# Reshaping a nanobody's interface with a DUF504 protein

The target is a DUF504 domain-containing protein from a Thermoplasmata archaeon, and the sequence used here may be one domain of it.

Target sequence: MKIKELINKLKWHPGYDFDRVRIWYISRGKQGNIDYIDGNDIKSIGEIFIETSKASIPYHRILRIEYNGKTIFERQEK

The binder is a 126-residue nanobody, with three binding loops called CDR1, CDR2 and CDR3.

Starting design: QVQLQESGGGLVMTGGSLRLSCAVSGRTSNILVTAWFRQAPGKEREFVSGMIVSFGRTYSADSVKDRFTISRDKTKNTVYLQMNSLKPEDTAVYYCAAVRPRRGISVLDPSSYDYWGQGTQVTVSS

The predicted pose of the binder on its target:
Amino acid sequence: MKIKELINKLKWHPGYDFDRVRIWYISRGKQGNIDYIDGNDIKSIGEIFIETSKASIPYHRILRIEYNGKTIFERQEK
Amino acid sequence: QVQLQESGGGLVMTGGSLRLSCAVSGRTSNILVTAWFRQAPGKEREFVSGMIVSFGRTYSADSVKDRFTISRDKTKNTVYLQMNSLKPEDTAVYYCAAVRPRRGISVLDPSSYDYWGQGTQVTVSS
């Protein structure tokens, strides 16, 4: 499942509470900086990025998605 | 609780190579970043190379990026530092470090790291 499809499922599927989602990403502007946003910080889910209150995060910078503190997606190395 | 143990240090001639190992044990499933730092006598601990373990993206200090390579063996929970073309200025105690998931991580910053090994001495003679 693509990251966009997973995030949309977590947001719109009635079996999920989007406020329990946490997305870990490599933040732009500083080499090696890692941070997270929670579902309530996401303003929109675009084709190549999500818009948040703090930044636009391209899907390729997303490392891990958690739901209720459990990892449900983790980007794998080749 | 995570434990880190370095090995592979020693004495080597200028131009030689060494491979350091960092065995990671304990609650390893929650480690986000593993990195190597080094400290020479009288100097501050400095970043050498780091890896976002699941993603495989690596970062290296400019002084070593052409000579040192960080890698990982997922099956052994072991992180390696391959050091080639060693110079006397590489002489230091090398530390393995790891970060659990938290807000505001900087791979290059030693203050971001929660777990540290005891260190392994690398000495490069001329």

The target's site combines strand residues W24, I26, I34 to Y36, L63, R64 and E74 with loop residues K30 to N33 and R75 to E77. Numbering runs sequentially along each chain and follows no antibody scheme.

Nothing here is measured: every structure is a prediction, and every outcome comes from scoring the predicted interface. Each mutant is built on and compared with the best design so far, called the working design. All mutations are in the binder.

## Around the target's G32 and E77

The mutation V107N changes a CDR3 valine that rests on the target's G32 and shares a backbone hydrogen bond with it. This mutant is inferior by the score. It cannot be placed reliably on the target, so its contacts are unknown. Asparagine has the same backbone groups, which suggests that valine's nonpolar surface, or its preference for an extended backbone, is what matters.

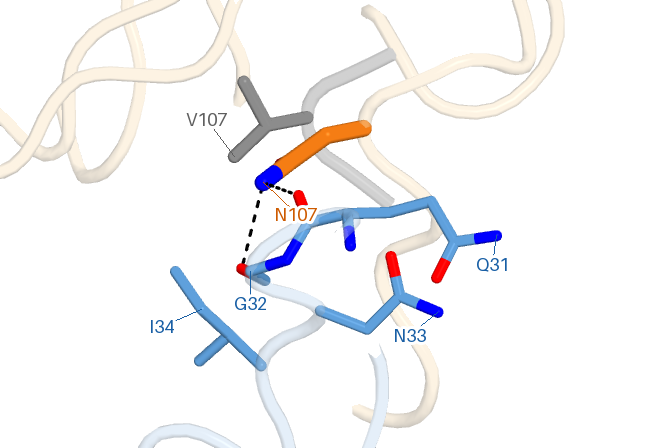
V107N near the target's Q31, G32, N33 and I34, with the old side chain in gray, the new one in orange and target residues in blue. Dashes in these pictures mark polar contacts in a single prediction; the text counts only contacts that most of the models share.

In CDR2, V53I enlarges a residue that only grazes the target's E77. The score is essentially unchanged, and the valine stays. Isoleucine is just as distant, so its extra carbon probably finds nothing to cover.

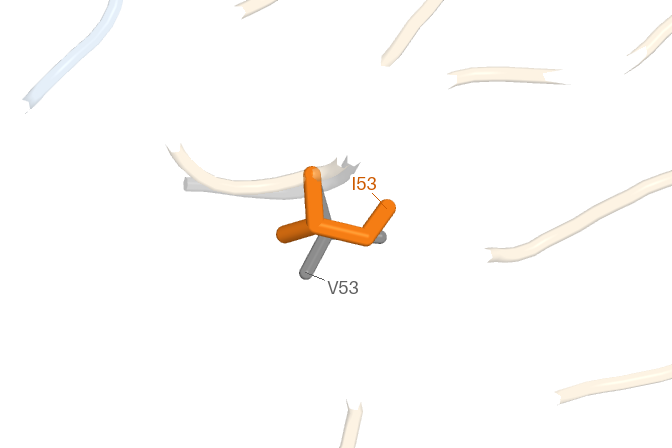
V53I, with no target residue near enough to be drawn.

Y59F removes the hydroxyl from a CDR2 tyrosine lying against the target's G32. The two designs are about level by the score, and tyrosine is kept. Phenylalanine makes the same contact, suggesting that the ring supplies it and the hydroxyl adds little.

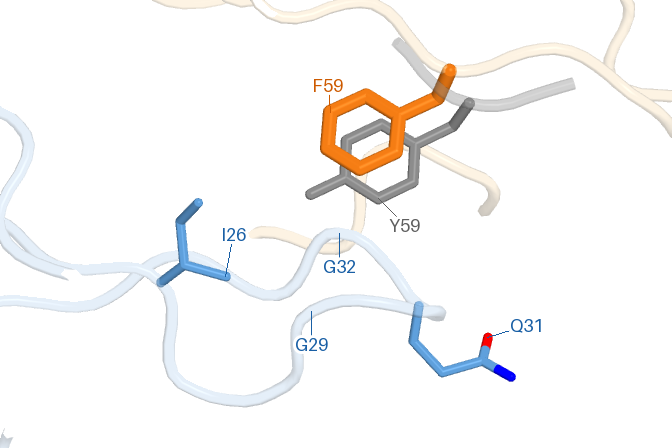
Y59F beside the target's I26, G29, Q31 and G32.

G56L adds a side chain where CDR2 passes loosely by the target's E77. By the score it is equivalent, and it is not adopted. Leucine meets the target's E77 and K78, while the binder's S29 and N30 gain backbone hydrogen bonds to the target's R64. Added contacts need not help, and these charged neighbours may offer a hydrophobic side chain little reward.

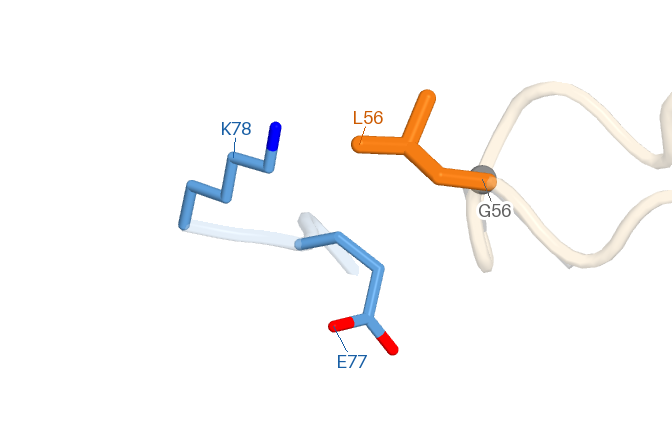
G56L with the target's E77 and K78.

## CDR3 along the target's Q31 to Y36

One mutant combines V53L, R57L and G104R. The original residues have only marginal contacts: V53 with the target's E77, R57 with I26, and G104 with I34 and D35. It ties by the score, leaving the working design as it is. L53 makes no lasting contact, L57 remains peripheral, and R104 forms a backbone hydrogen bond with the target's I34. The arginine forms no salt bridge with the nearby D35, so its charge appears to go unused.

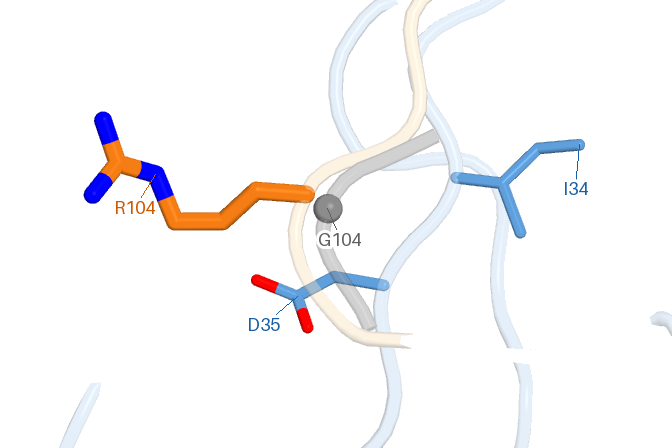
G104R next to the target's I34 and D35.

G104P puts proline in place of that same glycine, which skims the target's I34 and D35. The mutant is far superior by the score and becomes the working design. Proline settles against the target's D35 and Y36. The binder's neighbouring R103 loses its salt bridge with D35 and its packing against Y36, but also leaves the like charge of the target's K54.

Glycine is the most flexible residue and proline the most constrained, so the mutation may hold CDR3 in a shape that suits this strand while adding nonpolar contact. Relief of charge repulsion could contribute too.

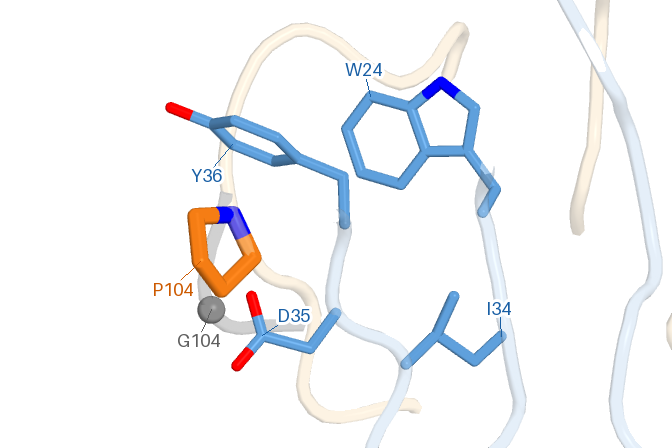
G104P among the target's W24, I34, D35 and Y36.

Further along CDR3, L108F replaces a leucine at the fringe of the target's Q31. The score hardly moves, so leucine remains. The ring does reach Q31, but covering this polar loop residue seems to be worth little.

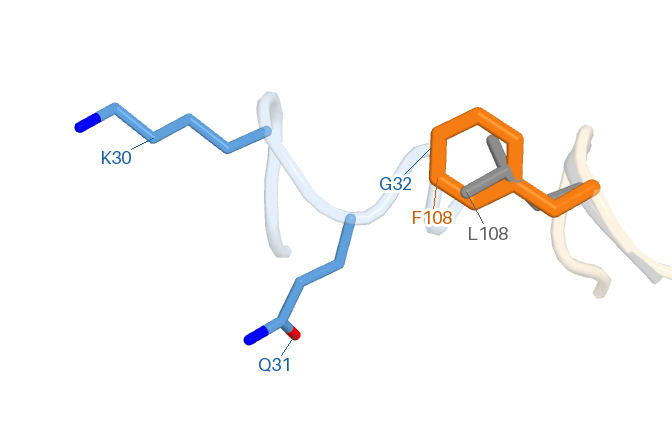
L108F facing the target's K30, Q31 and G32.

F55V, P101L and S106N arrive together. In the working design, F55 leans on the target's R75, P101 meets W24 and R64, and S106 lies loosely beside G32 and N33. This mutant is superior by the score, and all three mutations are carried forward.

V55 contacts the target's L63 as well as R75, and L101 contacts W24 and I34. N106 lies against G32 and hydrogen-bonds to N33 and the backbone of Q31. Aliphatic side chains plausibly suit the nonpolar surfaces, and an amide the polar loop, but this mutant cannot show which mutation is responsible.

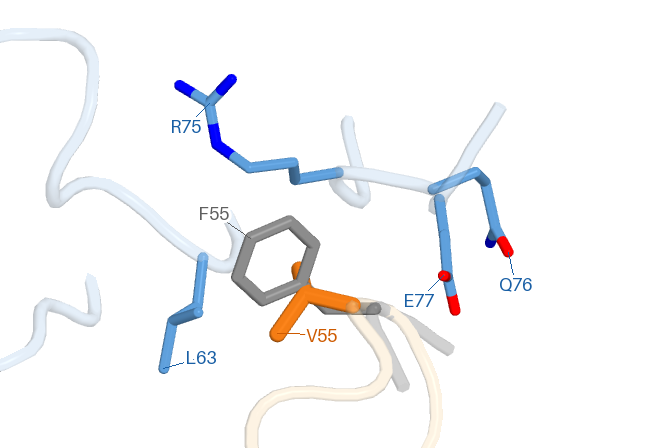
F55V with the target's L63, R75, Q76 and E77.

## The hydrophobic patch and its polar borders

I52S puts a small polar residue in CDR2 where isoleucine contacts the target's I26, I34 and L63. By the score the result is far inferior, and it is discarded. Serine retains only a faint contact with L63, and the binder's S54 loses its hydrogen bond to the backbone of the target's R75. The likely cost is leaving a hydrophobic patch poorly covered, even though the binder's L32 now reaches L63.

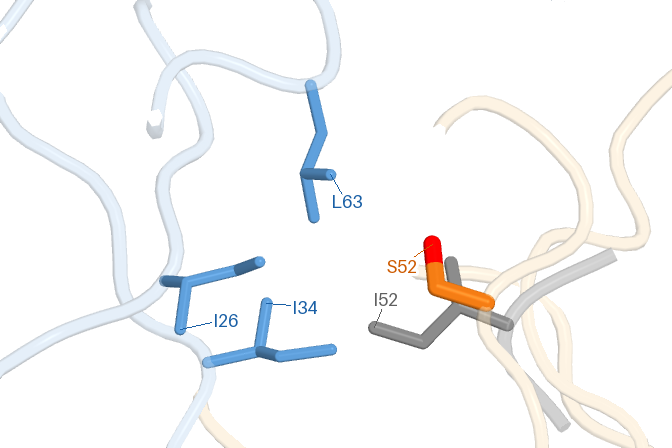
I52S over the target's I26, I34 and L63.

N106G removes the side chain that touches the target's G32 and hydrogen-bonds to Q31 and N33. It proves inferior by the score, so asparagine stays. Glycine only brushes G32 and N33, and contacts shift elsewhere, with the binder's S54 losing its hydrogen bond to the target's R75. The lost bonds and a looser backbone may both contribute. This supports asparagine over glycine, though it does not isolate the earlier change from serine.

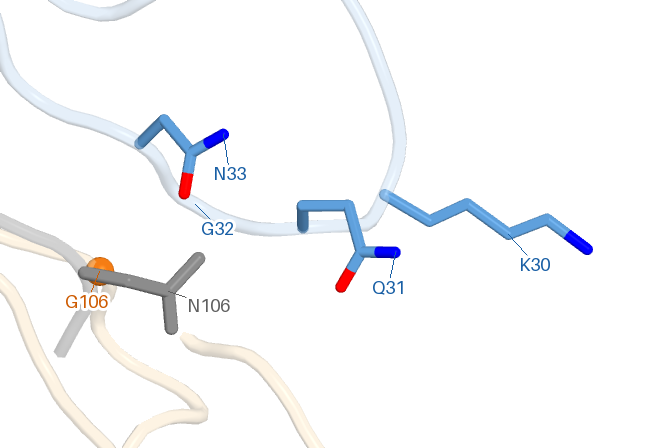
N106G alongside the target's K30, Q31, G32 and N33.

S54K changes a CDR2 serine that contacts the target's E74 and hydrogen-bonds to the backbone at R75 and E77. The score rates the two designs alike, and serine is retained. Lysine gives up those interactions and merely skirts the target's R75 to K78. New contacts may compensate: the binder's R72 meets the target's E77, P104 meets W24, and L101 gains a backbone hydrogen bond to R64.

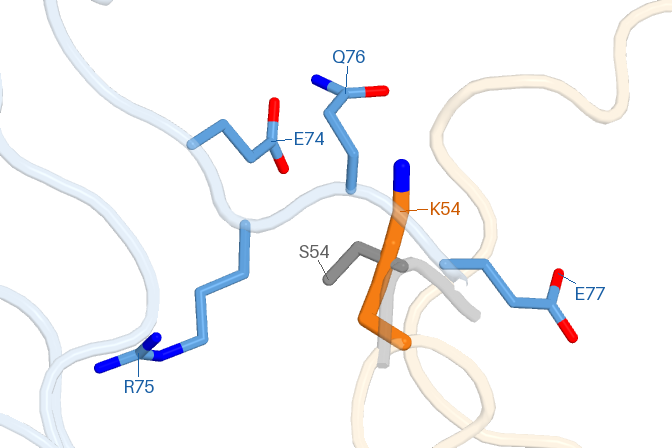
S54K near the target's E74, R75, Q76 and E77.

L101M, R102I and P104M rewrite part of CDR3. Beforehand, L101 contacts the target's W24 and I34, R102 grazes W24, and P104 lies against D35 and Y36. The combination is far inferior by the score and is dropped. M101 contacts W24 and R64, I102 stays marginal, and M104 keeps D35 but loses Y36. Given the earlier result for G104P, losing proline is a reasonable suspect, although the other mutations may share the cost.

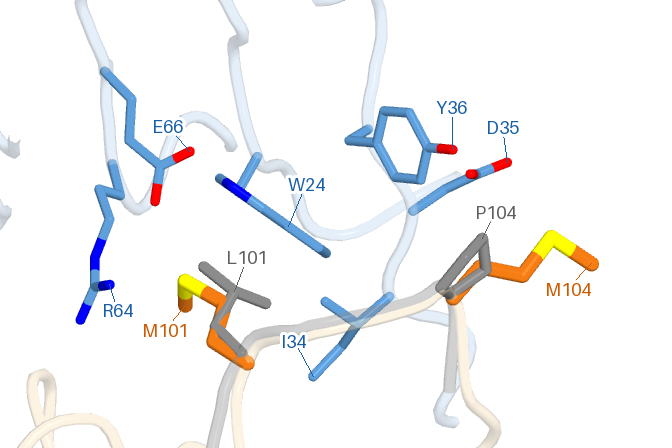
P104M and L101M with the target's W24, I34, D35, Y36, R64 and E66.

In CDR1, L32F enlarges a leucine that now makes only slight contact with the target's I34. The score marks this mutant as superior, and it takes over as the working design. Phenylalanine reaches the target's I34, L63 and R64, while the binder's I52 loses contact with I26. The broad ring probably covers the hydrophobic patch more fully. Unlike the ring tried at position 108, it has nonpolar side chains to lie against.

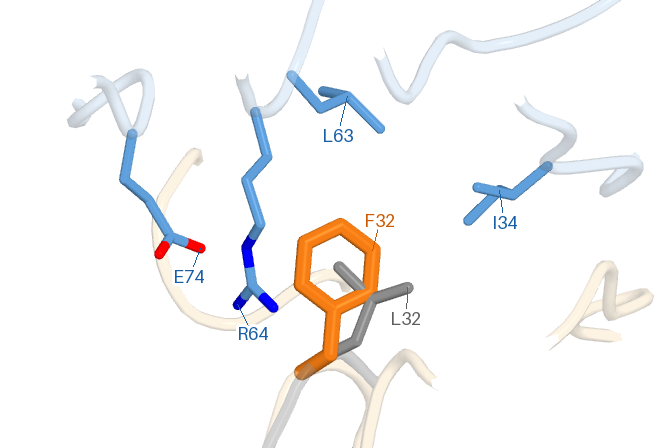
L32F beside the target's I34, L63, R64 and E74.

V33L, V55I and G56Q each add bulk. V33 is at the edge of the target's I34, V55 contacts L63 and R75, and G56 is at the edge of E77. The mutant is comparable by the score, and none of its mutations is kept. L33 has no persistent contact, I55 keeps only R75, and Q56 remains peripheral. The extra atoms apparently find no useful surface.

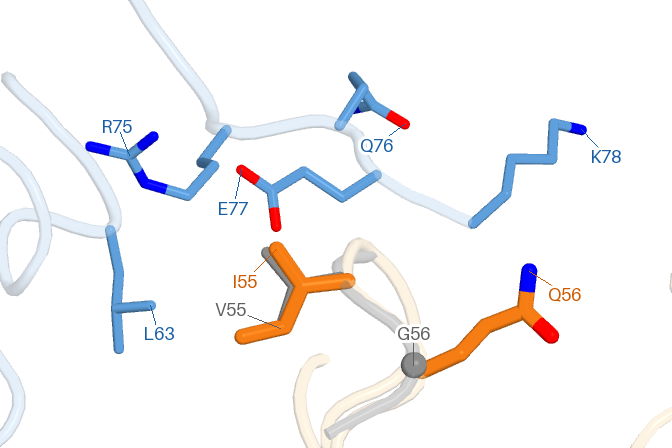
V55I and G56Q with the target's L63 and R75 to K78.

## CDR3 and its CDR2 neighbours

Y59K, P104G and L108Y are tested together. Y59 rests on the target's Q31 and G32, P104 rests on D35 and Y36, and L108 just reaches Q31 and G32. By the score, this mutant is far inferior and is set aside. No dependable complex is predicted, so contacts cannot explain the result. Reversing the favorable G104P mutation probably contributes, and losing the ring at position 59 might as well.

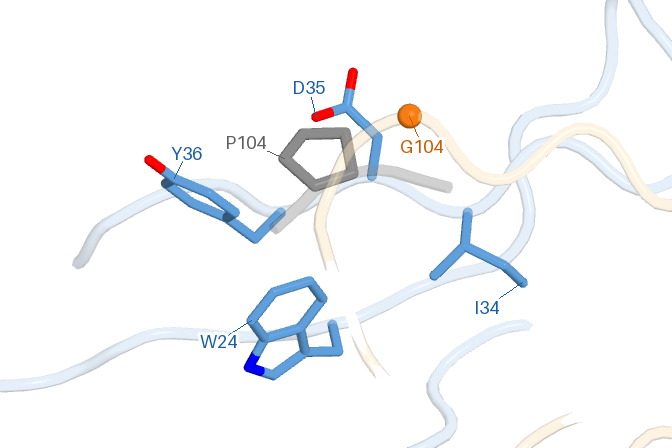
P104G near the target's W24, I34, D35 and Y36.

V55N, L101W and R103W introduce an amide and two large rings. V55 contacts the target's L63 and R75, L101 currently contacts W24 and R64, and R103 lies loosely by W24. The mutant comes out far inferior by the score and is not retained. Its placement is too uncertain to assign contacts. The tryptophans may crowd the interface, or asparagine may suit L63 poorly, but these effects cannot be separated.

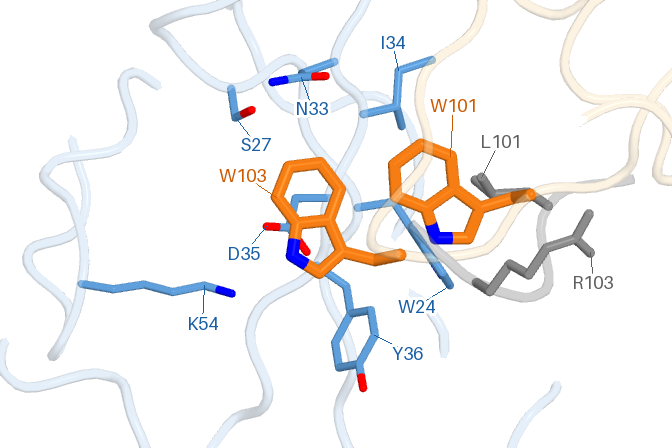
L101W and R103W, overlaid on the working design's pose, with the target's W24, S27, N33, I34, D35, Y36 and K54.

## What the target wants from a binder

The best design overall carries L32F, F55V, P101L, G104P and S106N. It is far superior to the starting design by the score, and its interface is predicted with confidence.

Final design: QVQLQESGGGLVMTGGSLRLSCAVSGRTSNIFVTAWFRQAPGKEREFVSGMIVSVGRTYSADSVKDRFTISRDKTKNTVYLQMNSLKPEDTAVYYCAAVRLRRPINVLDPSSYDYWGQGTQVTVSS

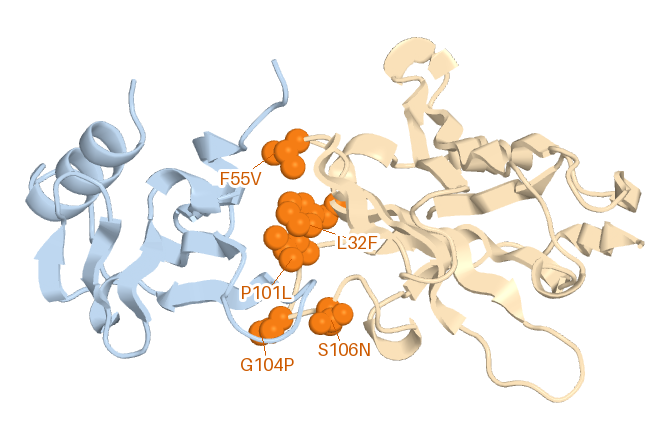
The final complex, with the target in pale blue, the binder in pale orange and side chains that differ from the start as orange spheres.

The predictions favor hydrophobic cover for the target's I34 and L63, best supported by phenylalanine at binder position 32 and isoleucine at 52. The binder's V55, against the target's L63 and R75, and L101, against W24 and R64, extend that cover, though their individual value is untested.

In CDR3, the predictions favor proline at 104 against the target's D35 and Y36, followed by I105 and V107 making backbone hydrogen bonds to the target's I34 and G32. Between them, asparagine at 106 supplies side-chain hydrogen bonds to the target's loop. The binder's S54 and framework K74 make polar contacts with the target's E77, but the serine appears replaceable.

The predictions argue against serine at 52, asparagine at 107, glycine at 106 and, less certainly, tryptophans at 101 and 103. They also favor leaving P104 in place. Extra bulk at peripheral positions 53, 56 and 108 brings no computed benefit, so larger side chains are best reserved for places where they can reach the target's hydrophobic patch.